Design review of an antibody Fv against a Mesorhizobium TonB C-terminal domain-containing protein

The surface covered by the binder combined a largely hydrophobic loop, interrupted by an aspartate, with a helical face bearing charged and nonpolar side chains. It belonged to a TonB C-terminal domain-containing protein from Mesorhizobium, of which this sequence may be a single domain.

Target: MRAVVVLGLIICAGTARASELEVLLSEKIGGCLVIPVDIATPFKVTFEVTLDKADKAQTVAVVAYEPLSESMAKAAPILAHGVKRCWPQGIKTNPVRFTFSMDE

Starting Fv: VH: QVQLQQSGAELVKPGASVKLSCKASGYTFTDFFMYWVKQRPGQGLEWIGEIEPGKDKTNFNEKFKSKATLTVDKSSSTAYMQLSSLTSEDSAVYYCTRMSKDGYWGQGTLVTVSA VL: DIQMTQSPASLSVSVGETVTITCRASENINYALAWYQQKQGKSPQLLVYAADLLADGVPSRFSGSGSGTQYSLKINSLQSEDFGSYYCQHFLKRPITFGGGTKLEIK

Predicted structure:
Amino acid sequence: MRAVVVLGLIICAGTARASELEVLLSEKIGGCLVIPVDIATPFKVTFEVTLDKADKAQTVAVVAYEPLSESMAKAAPILAHGVKRCWPQGIKTNPVRFTFSMDE
Amino acid sequence: QVQLQQSGAELVKPGASVKLSCKASGYTFTDFFMYWVKQRPGQGLEWIGEIEPGKDKTNFNEKFKSKATLTVDKSSSTAYMQLSSLTSEDSAVYYCTRMSKDGYWGQGTLVTVSA
Amino acid sequence: DIQMTQSPASLSVSVGETVTITCRASENINYALAWYQQKQGKSPQLLVYAADLLADGVPSRFSGSGSGTQYSLKINSLQSEDFGSYYCQHFLKRPITFGGGTKLEIK
Repeated sequence: MRAVVVLGLIICAGTARASELEVLLSEKIGGCLVIPVDIATPFKVTFEVTLDKADKAQTVAVVAYEPLSESMAKAAPILAHGVKRCWPQGIKTNPVRFTFSMDE
Repeated sequence: QVQLQQSGAELVKPGASVKLSCKASGYTFTDFFMYWVKQRPGQGLEWIGEIEPGKDKTNFNEKFKSKATLTVDKSSSTAYMQLSSLTSEDSAVYYCTRMSKDGYWGQGTLVTVSA
Repeated sequence: DIQMTQSPASLSVSVGETVTITCRASENINYALAWYQQKQGKSPQLLVYAADLLADGVPSRFSGSGSGTQYSLKINSLQSEDFGSYYCQHFLKRPITFGGGTKLEIK
């Protein structure tokens, strides 16, 4: 199984900061996040993360998920809990919108 | 409400096969994996394998790969496990389960293999 | 295969006491751990998912914690309905394996 993180709707062309954030999130979230046992691959979930004053994840909202299924509806909040738990230090962007996807 | 209703107890002879059923209701059957678990009397739990009903795709614990066959009938929302070449080591309670945060389990099916 | 070592194997306690059951994995399982309760003659029931998420309908006297290879289930103010067997289970990778169980008995 492979985890992929892609930043939000629009990434400005040529920004090293956006690419650097995607790499960091792929590494930290992909390596930490618990995948619910009852969901099939492939899937995607889009999160919006807001930070508190200490740059810790304050809220993690589920914006969208695919497939539109009962299992994904139940799994997405569990994944959001994991995103909050796994949120790395050093991110200053607020809010961060990104899509986590799992192939196979 | 979600229910997993398993077939009744089986008393079978060594060398035979048995096909156990697990009828699901109260949820979208093809959205969730179905797992099968073995429990011998007074012993712990062993994962046998899983089936992804939407894709009819299975994964097995290597220990059970030649013992168990998993299938589904999507039209009746029923999962099946066939156990072949039965021995006394196969005498156990067998559960079907949707191993989700909701944690639904069937009531179990007792299989007794007796000469 | 990841081995799950559960302790204690059995425990005799009174109603109102606080109990802690532990589970050790042979390698890092990264919070991919569930706790189940099984009463005599019944199916297992999920208590805790993903190390610390309480399953729907489970009383708040139950809690899960841990990380890496060490995980715990805590039951505060034990009630009469809490007696039975308890199992941990990892789901990091296949094969999925369970701990050997903890039998919780009335003293």

All structures and outcomes were computed, with each effect judged by comparing the scores of predicted interfaces, and nothing was measured. H: and L: mark the binder's heavy and light chains, numbered sequentially rather than by an antibody scheme, and unprefixed residues belong to the target. Each variant was compared with the parent, the best design up to that point.

At the start, the heavy chain met Ala40 and Thr41 in the loop and Glu70, Ser71, Lys74 and Ile78 on the helical face. The light chain lay across Cys32, Val34, Pro36, Ile78, His81 and Arg85.

Changing H:Met99 to Leu and H:Ser100 to Leu left the ranking about level. Position 99 of CDR-H3 only grazed Asp38 with either side chain. H:Leu100 packed against Asp38 and Ser71, where the serine had hardly reached Asp38, and L:Leu92 picked up Val34. The added packing brought no net gain, and the parent stayed.

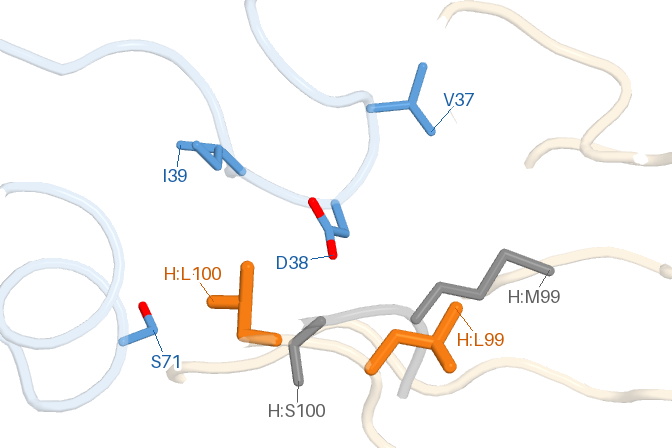
H:Ser100 to Leu and H:Met99 to Leu near Val37, Asp38, Ile39 and Ser71, with old side chains in gray, new ones in orange and target residues in blue. Here and below, any dashes link polar atoms that lie close in one sampled model; the description keeps to bonds found in a majority of the models.

The variant with L:Tyr49 to Phe and L:Leu53 to Asn ranked far worse. In the parent, the framework tyrosine rested on Pro36 and Ile78, and the CDR-L2 leucine on Ile78 and His81. The variant could not be placed reliably on the target. Either losing the hydroxyl or putting a polar amide against Ile78 may have been responsible.

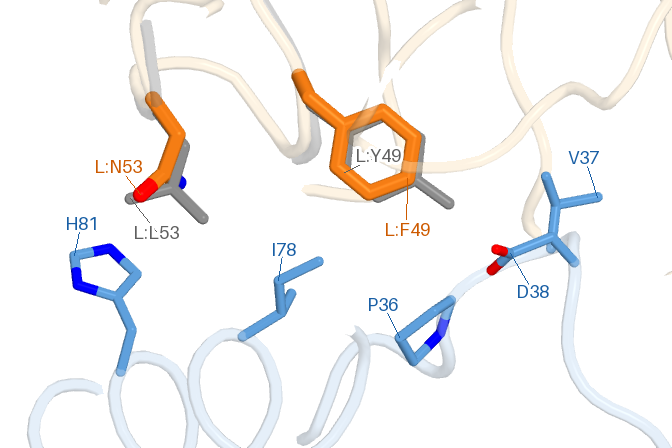
L:Tyr49 to Phe and L:Leu53 to Asn, overlaid on the parent's pose near Pro36, Asp38, Ile78 and His81.

H:Phe33 to Tyr, made alone, was computed to be strongly unfavorable. This CDR-H1 ring had packed against Ala40, and with the tyrosine no dependable pose emerged. The only addition was a hydroxyl, so the site may lack room for it or a partner to satisfy it.

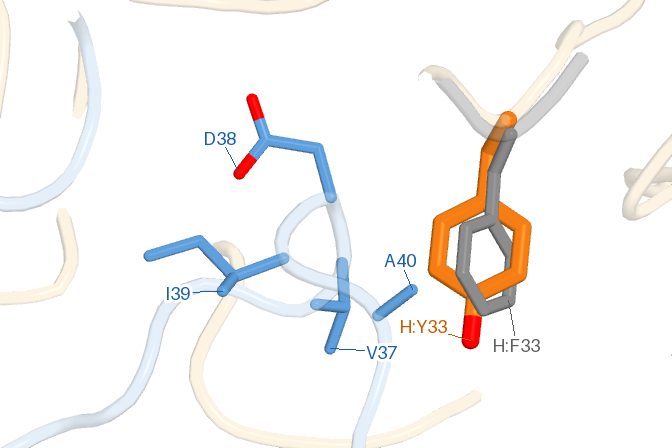
H:Phe33 to Tyr beside Val37, Asp38, Ile39 and Ala40.

Combining L:Tyr31 to Arg with L:Phe91 to Val gave a variant far inferior by the score. The CDR-L1 tyrosine had lain against Arg85 and the CDR-L3 phenylalanine against Val34. The new pose was too uncertain to read. An arginine facing Arg85 could be repelled, and valine offers less packing surface than a ring, but the two effects were not separated.

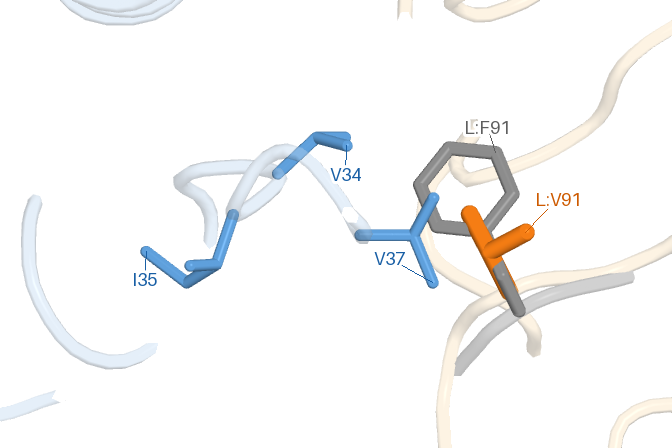
L:Phe91 to Val, overlaid on the parent's pose beside Val34, Ile35 and Val37.

With L:Asp52 to Ser as its sole change, the design ranked much lower. The CDR-L2 aspartate had formed a hydrogen bond with His81 and a salt bridge with Arg85, and without it the prediction found no convincing arrangement. Serine is shorter and uncharged, which suggests that this basic patch needed the carboxylate.

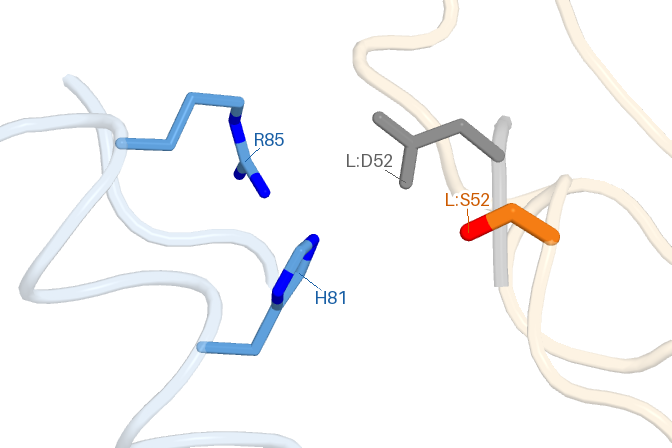
L:Asp52 to Ser opposite His81 and Arg85.

H:Tyr27 to Phe, H:Phe32 to Leu and L:Phe91 to Leu together made little difference to the ranking. Position 27 stayed at the fringe of Glu70. H:Leu32 kept Ser71 but gave up the ring's packing on Glu70 and Lys74. H:Asp31 lost its backbone hydrogen bond to Ser71, while H:Arg98 was no longer near the like-charged Lys74. L:Leu91 traded Val34 for Pro36, Val37 and Asp38, with a main-chain hydrogen bond to Val37. Gains and losses may have cancelled, and the parent was kept.

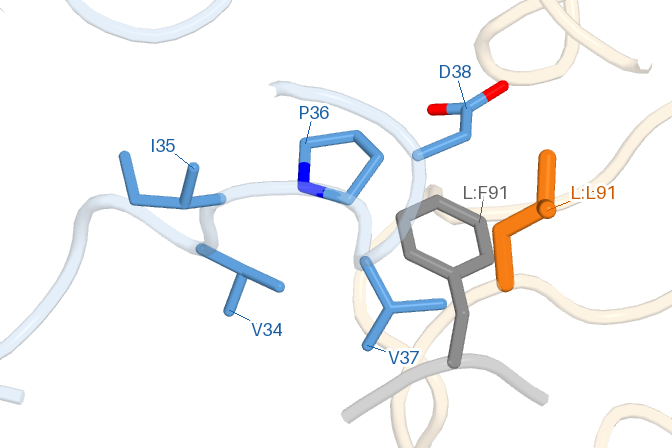
L:Phe91 to Leu along the loop from Val34 to Asp38.

A variant carrying H:Tyr27 to Met and L:Tyr49 to Ala ranked worse. The methionine remained peripheral to Glu70, whereas the alanine lost Pro36 and scarcely reached Ile78. A new salt bridge between H:Lys101 and Asp38 did not rescue the design. Removing the ring from a hydrophobic patch was the likelier cost.

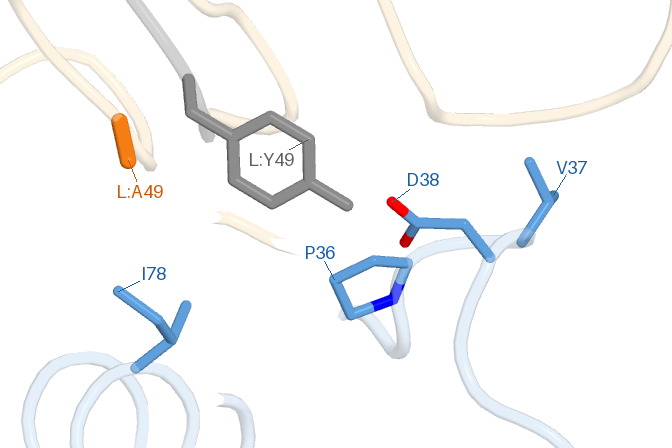
L:Tyr49 to Ala near Pro36, Val37, Asp38 and Ile78.

Pairing H:Ser100 to Leu with H:Lys101 to Gly was computed to be favorable, and this variant became the parent. The leucine again packed on Asp38 and Ser71, and L:Leu92 again gained Val34. The glycine surrendered most of the lysine's contact with Ile78, and L:Leu53 also lost its packing there. Since H:Leu100 had brought no gain alongside H:Leu99, glycine may have helped CDR-H3 settle or removed an awkward charge near Lys74. Neither change was tested alone.

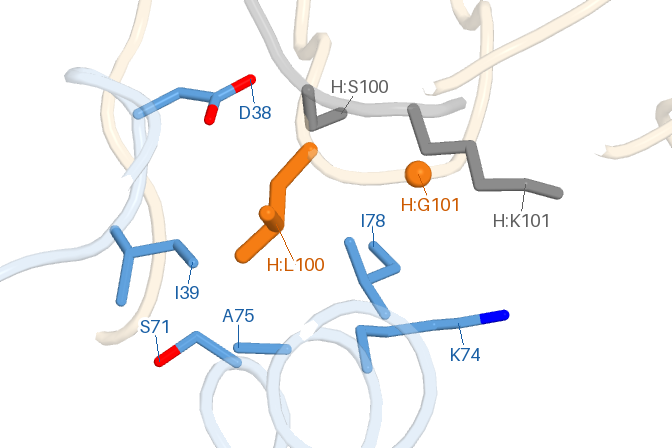
H:Ser100 to Leu and H:Lys101 to Gly among Asp38, Ile39, Ser71, Lys74, Ala75 and Ile78.

H:Pro53 to Val ranked higher and was carried forward. Neither residue at this CDR-H2 position made a lasting contact with the target, so the contacts did not explain the gain. Releasing proline's backbone constraint may have let the loop adjust.

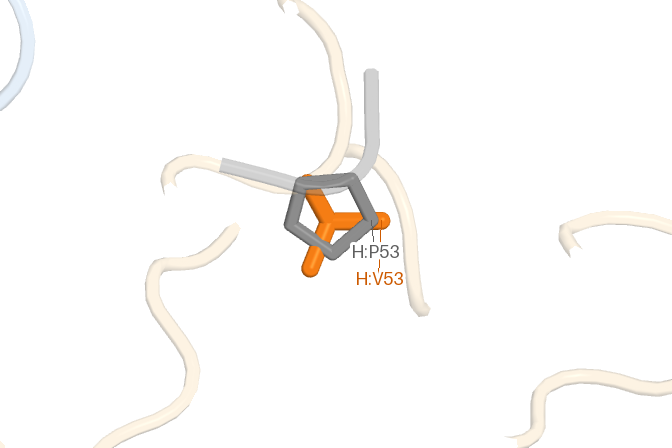
H:Pro53 to Val, with no target residue near enough to be drawn.

On its own, H:Met99 to Leu was neutral by the score and was not adopted. Both side chains merely brushed Asp38, consistent with a marginal role at the interface. The parent's salt bridge between H:Lys55 and Glu104 disappeared without evident cost.

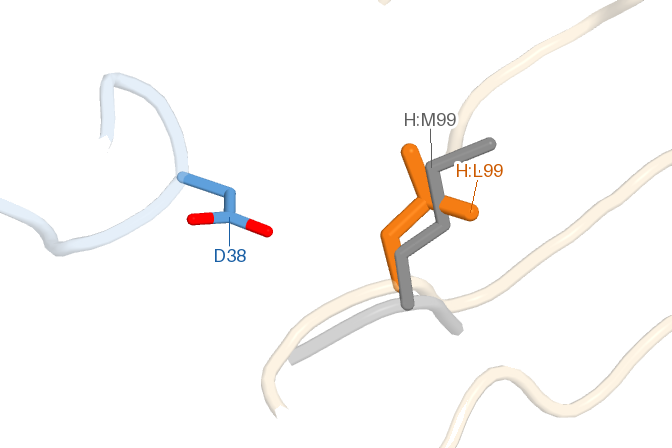
H:Met99 to Leu beside Asp38.

The combination of H:Arg98 to Leu, L:Leu53 to Ser and L:Leu92 to Ile ranked far lower. Position 98 lost its faint contact with Glu70 and Lys74. L:Ser53 no longer packed on His81, L:Ile92 only skimmed Val34 and Val37 where leucine had packed on Val34, and the backbone hydrogen bond from L:Ala50 to Arg85 vanished. Contact thinned in several places, so no single change could be blamed.

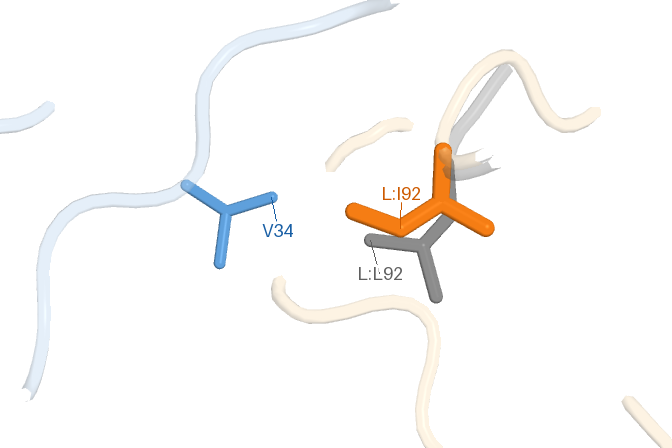
L:Leu92 to Ile beside Val34.

For H:Gly54 to Ala with L:Tyr31 to Phe, the ranking was essentially unchanged and the parent stood. Position 54 in CDR-H2 had no stable target contact before or after. L:Phe31 lay against Arg85 as the tyrosine had, suggesting that the ring supplied this contact and the hydroxyl was dispensable.

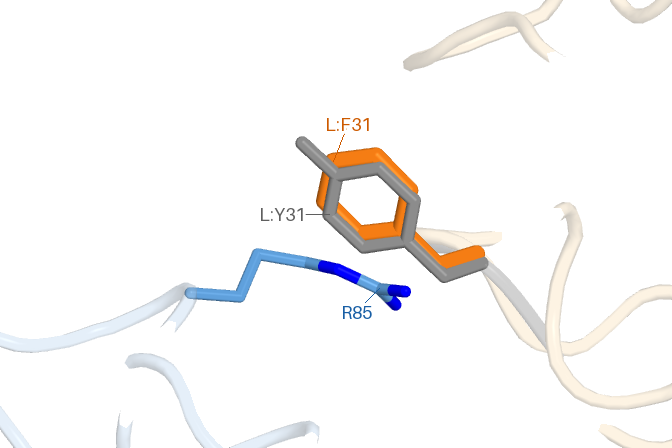
L:Tyr31 to Phe against Arg85.

Changing H:Asp102 to Ser and L:Phe91 to Tyr was computed to be unfavorable. The CDR-H3 aspartate had packed against Lys74 and formed a salt bridge with it, and serine did neither. L:Tyr91 retained the packing on Pro36 and the main-chain bond to Val37 that phenylalanine made in this parent, although L:Tyr49 lost a hydrogen bond to Asp38. The broken charge pair was the most plausible cause, but it was not isolated.

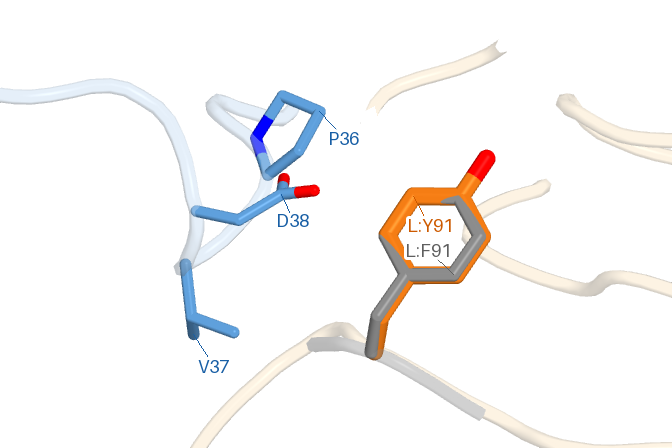
L:Phe91 to Tyr beside Pro36, Val37 and Asp38.

Three adjacent CDR-L1 changes, L:Tyr31 to Phe, L:Ala32 to Gly and L:Leu33 to Val, were together superior by the score and formed the new parent. The ring stayed on Arg85, L:Gly32 came into light contact with Val34, and position 33 remained off the interface. H:Thr28 gained packing on Glu70 and H:Leu100 on Ile39, while H:Tyr35 replaced L:Tyr49 as a hydrogen-bond partner of Asp38. The smaller residues may have let the Fv reseat slightly, though no individual change could be credited.

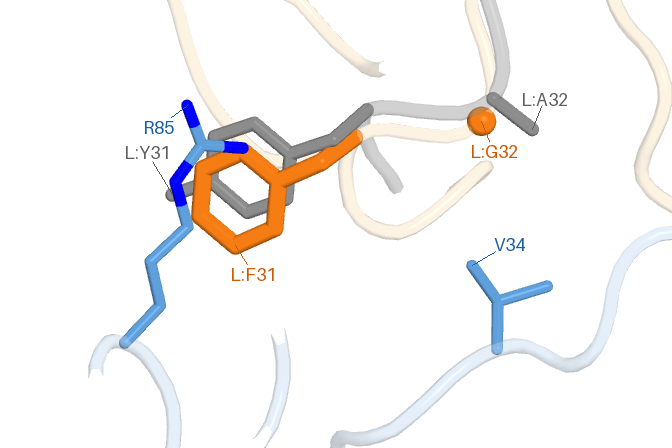
L:Tyr31 to Phe and L:Ala32 to Gly near Arg85 and Val34.

H:Tyr27 to Arg, L:Ala50 to Thr and L:Ile96 to Leu, made together, ranked much worse. The arginine lost the tyrosine's slight contact with Glu70 and formed no salt bridge. L:Thr50 kept the backbone bond to Arg85, and L:Leu96 in CDR-L3 still packed on Val37. Elsewhere, H:Thr28 lost its backbone bond to Glu70, H:Tyr35 its bond to Asp38, and H:Leu100 its packing on Ser71. The heavy chain seemed to have shifted, but which change moved it was unclear.

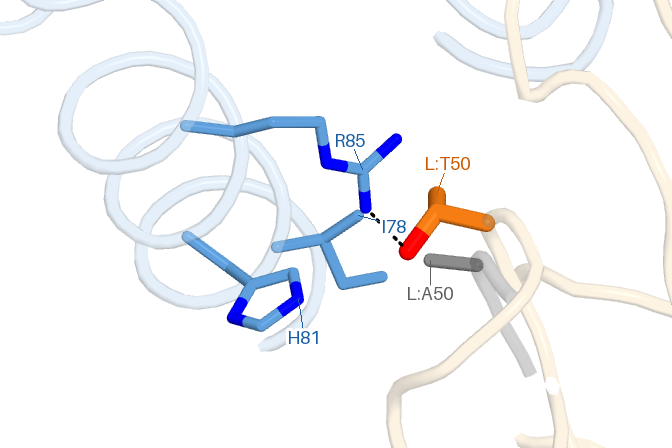
L:Ala50 to Thr near Ile78, His81 and Arg85.

The best design overall carried H:Pro53 to Val, H:Ser100 to Leu, H:Lys101 to Gly, L:Tyr31 to Phe, L:Ala32 to Gly and L:Leu33 to Val. It ranked far better than the start and had a confidently predicted interface.

Final Fv: VH: QVQLQQSGAELVKPGASVKLSCKASGYTFTDFFMYWVKQRPGQGLEWIGEIEVGKDKTNFNEKFKSKATLTVDKSSSTAYMQLSSLTSEDSAVYYCTRMLGDGYWGQGTLVTVSA VL: DIQMTQSPASLSVSVGETVTITCRASENINFGVAWYQQKQGKSPQLLVYAADLLADGVPSRFSGSGSGTQYSLKINSLQSEDFGSYYCQHFLKRPITFGGGTKLEIK

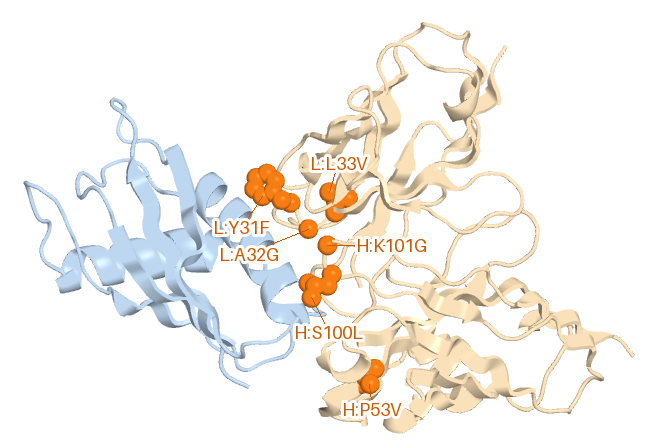
The whole final complex, with the target in pale blue, the binder in pale orange and side chains that differ from the start as orange spheres.

The predictions favored acidic side chains opposite the target's basic ones, with L:Asp52 at His81 and Arg85 and, less certainly, H:Asp102 at Lys74. Around these they favored rings and nonpolar bulk: H:Phe33 over Asp38 and Ala40, L:Tyr49 on Ile78, L:Leu53 on His81, and Phe or Tyr at L:31 against Arg85. H:Leu100, next to a glycine, bridged the loop and the helical face, packing on Pro36, Asp38, Ile39, Ser71 and Ala75. Hydrogen bonds completed the modelled interface, from H:Thr28 and H:Asp31 to Glu70, H:Tyr35 to Asp38, and the L:Phe91 backbone to Val37.

The clearest changes to avoid, by these predictions, were Tyr at H:33 and Ser at L:52. Ala at L:49, polar residues at L:53, Ser at H:102 and Arg at L:31 or H:27 were also suspect, although each appeared only alongside other changes. Residues with little or no target contact remained worth exploring, since Val at H:53 improved the ranking from outside the interface.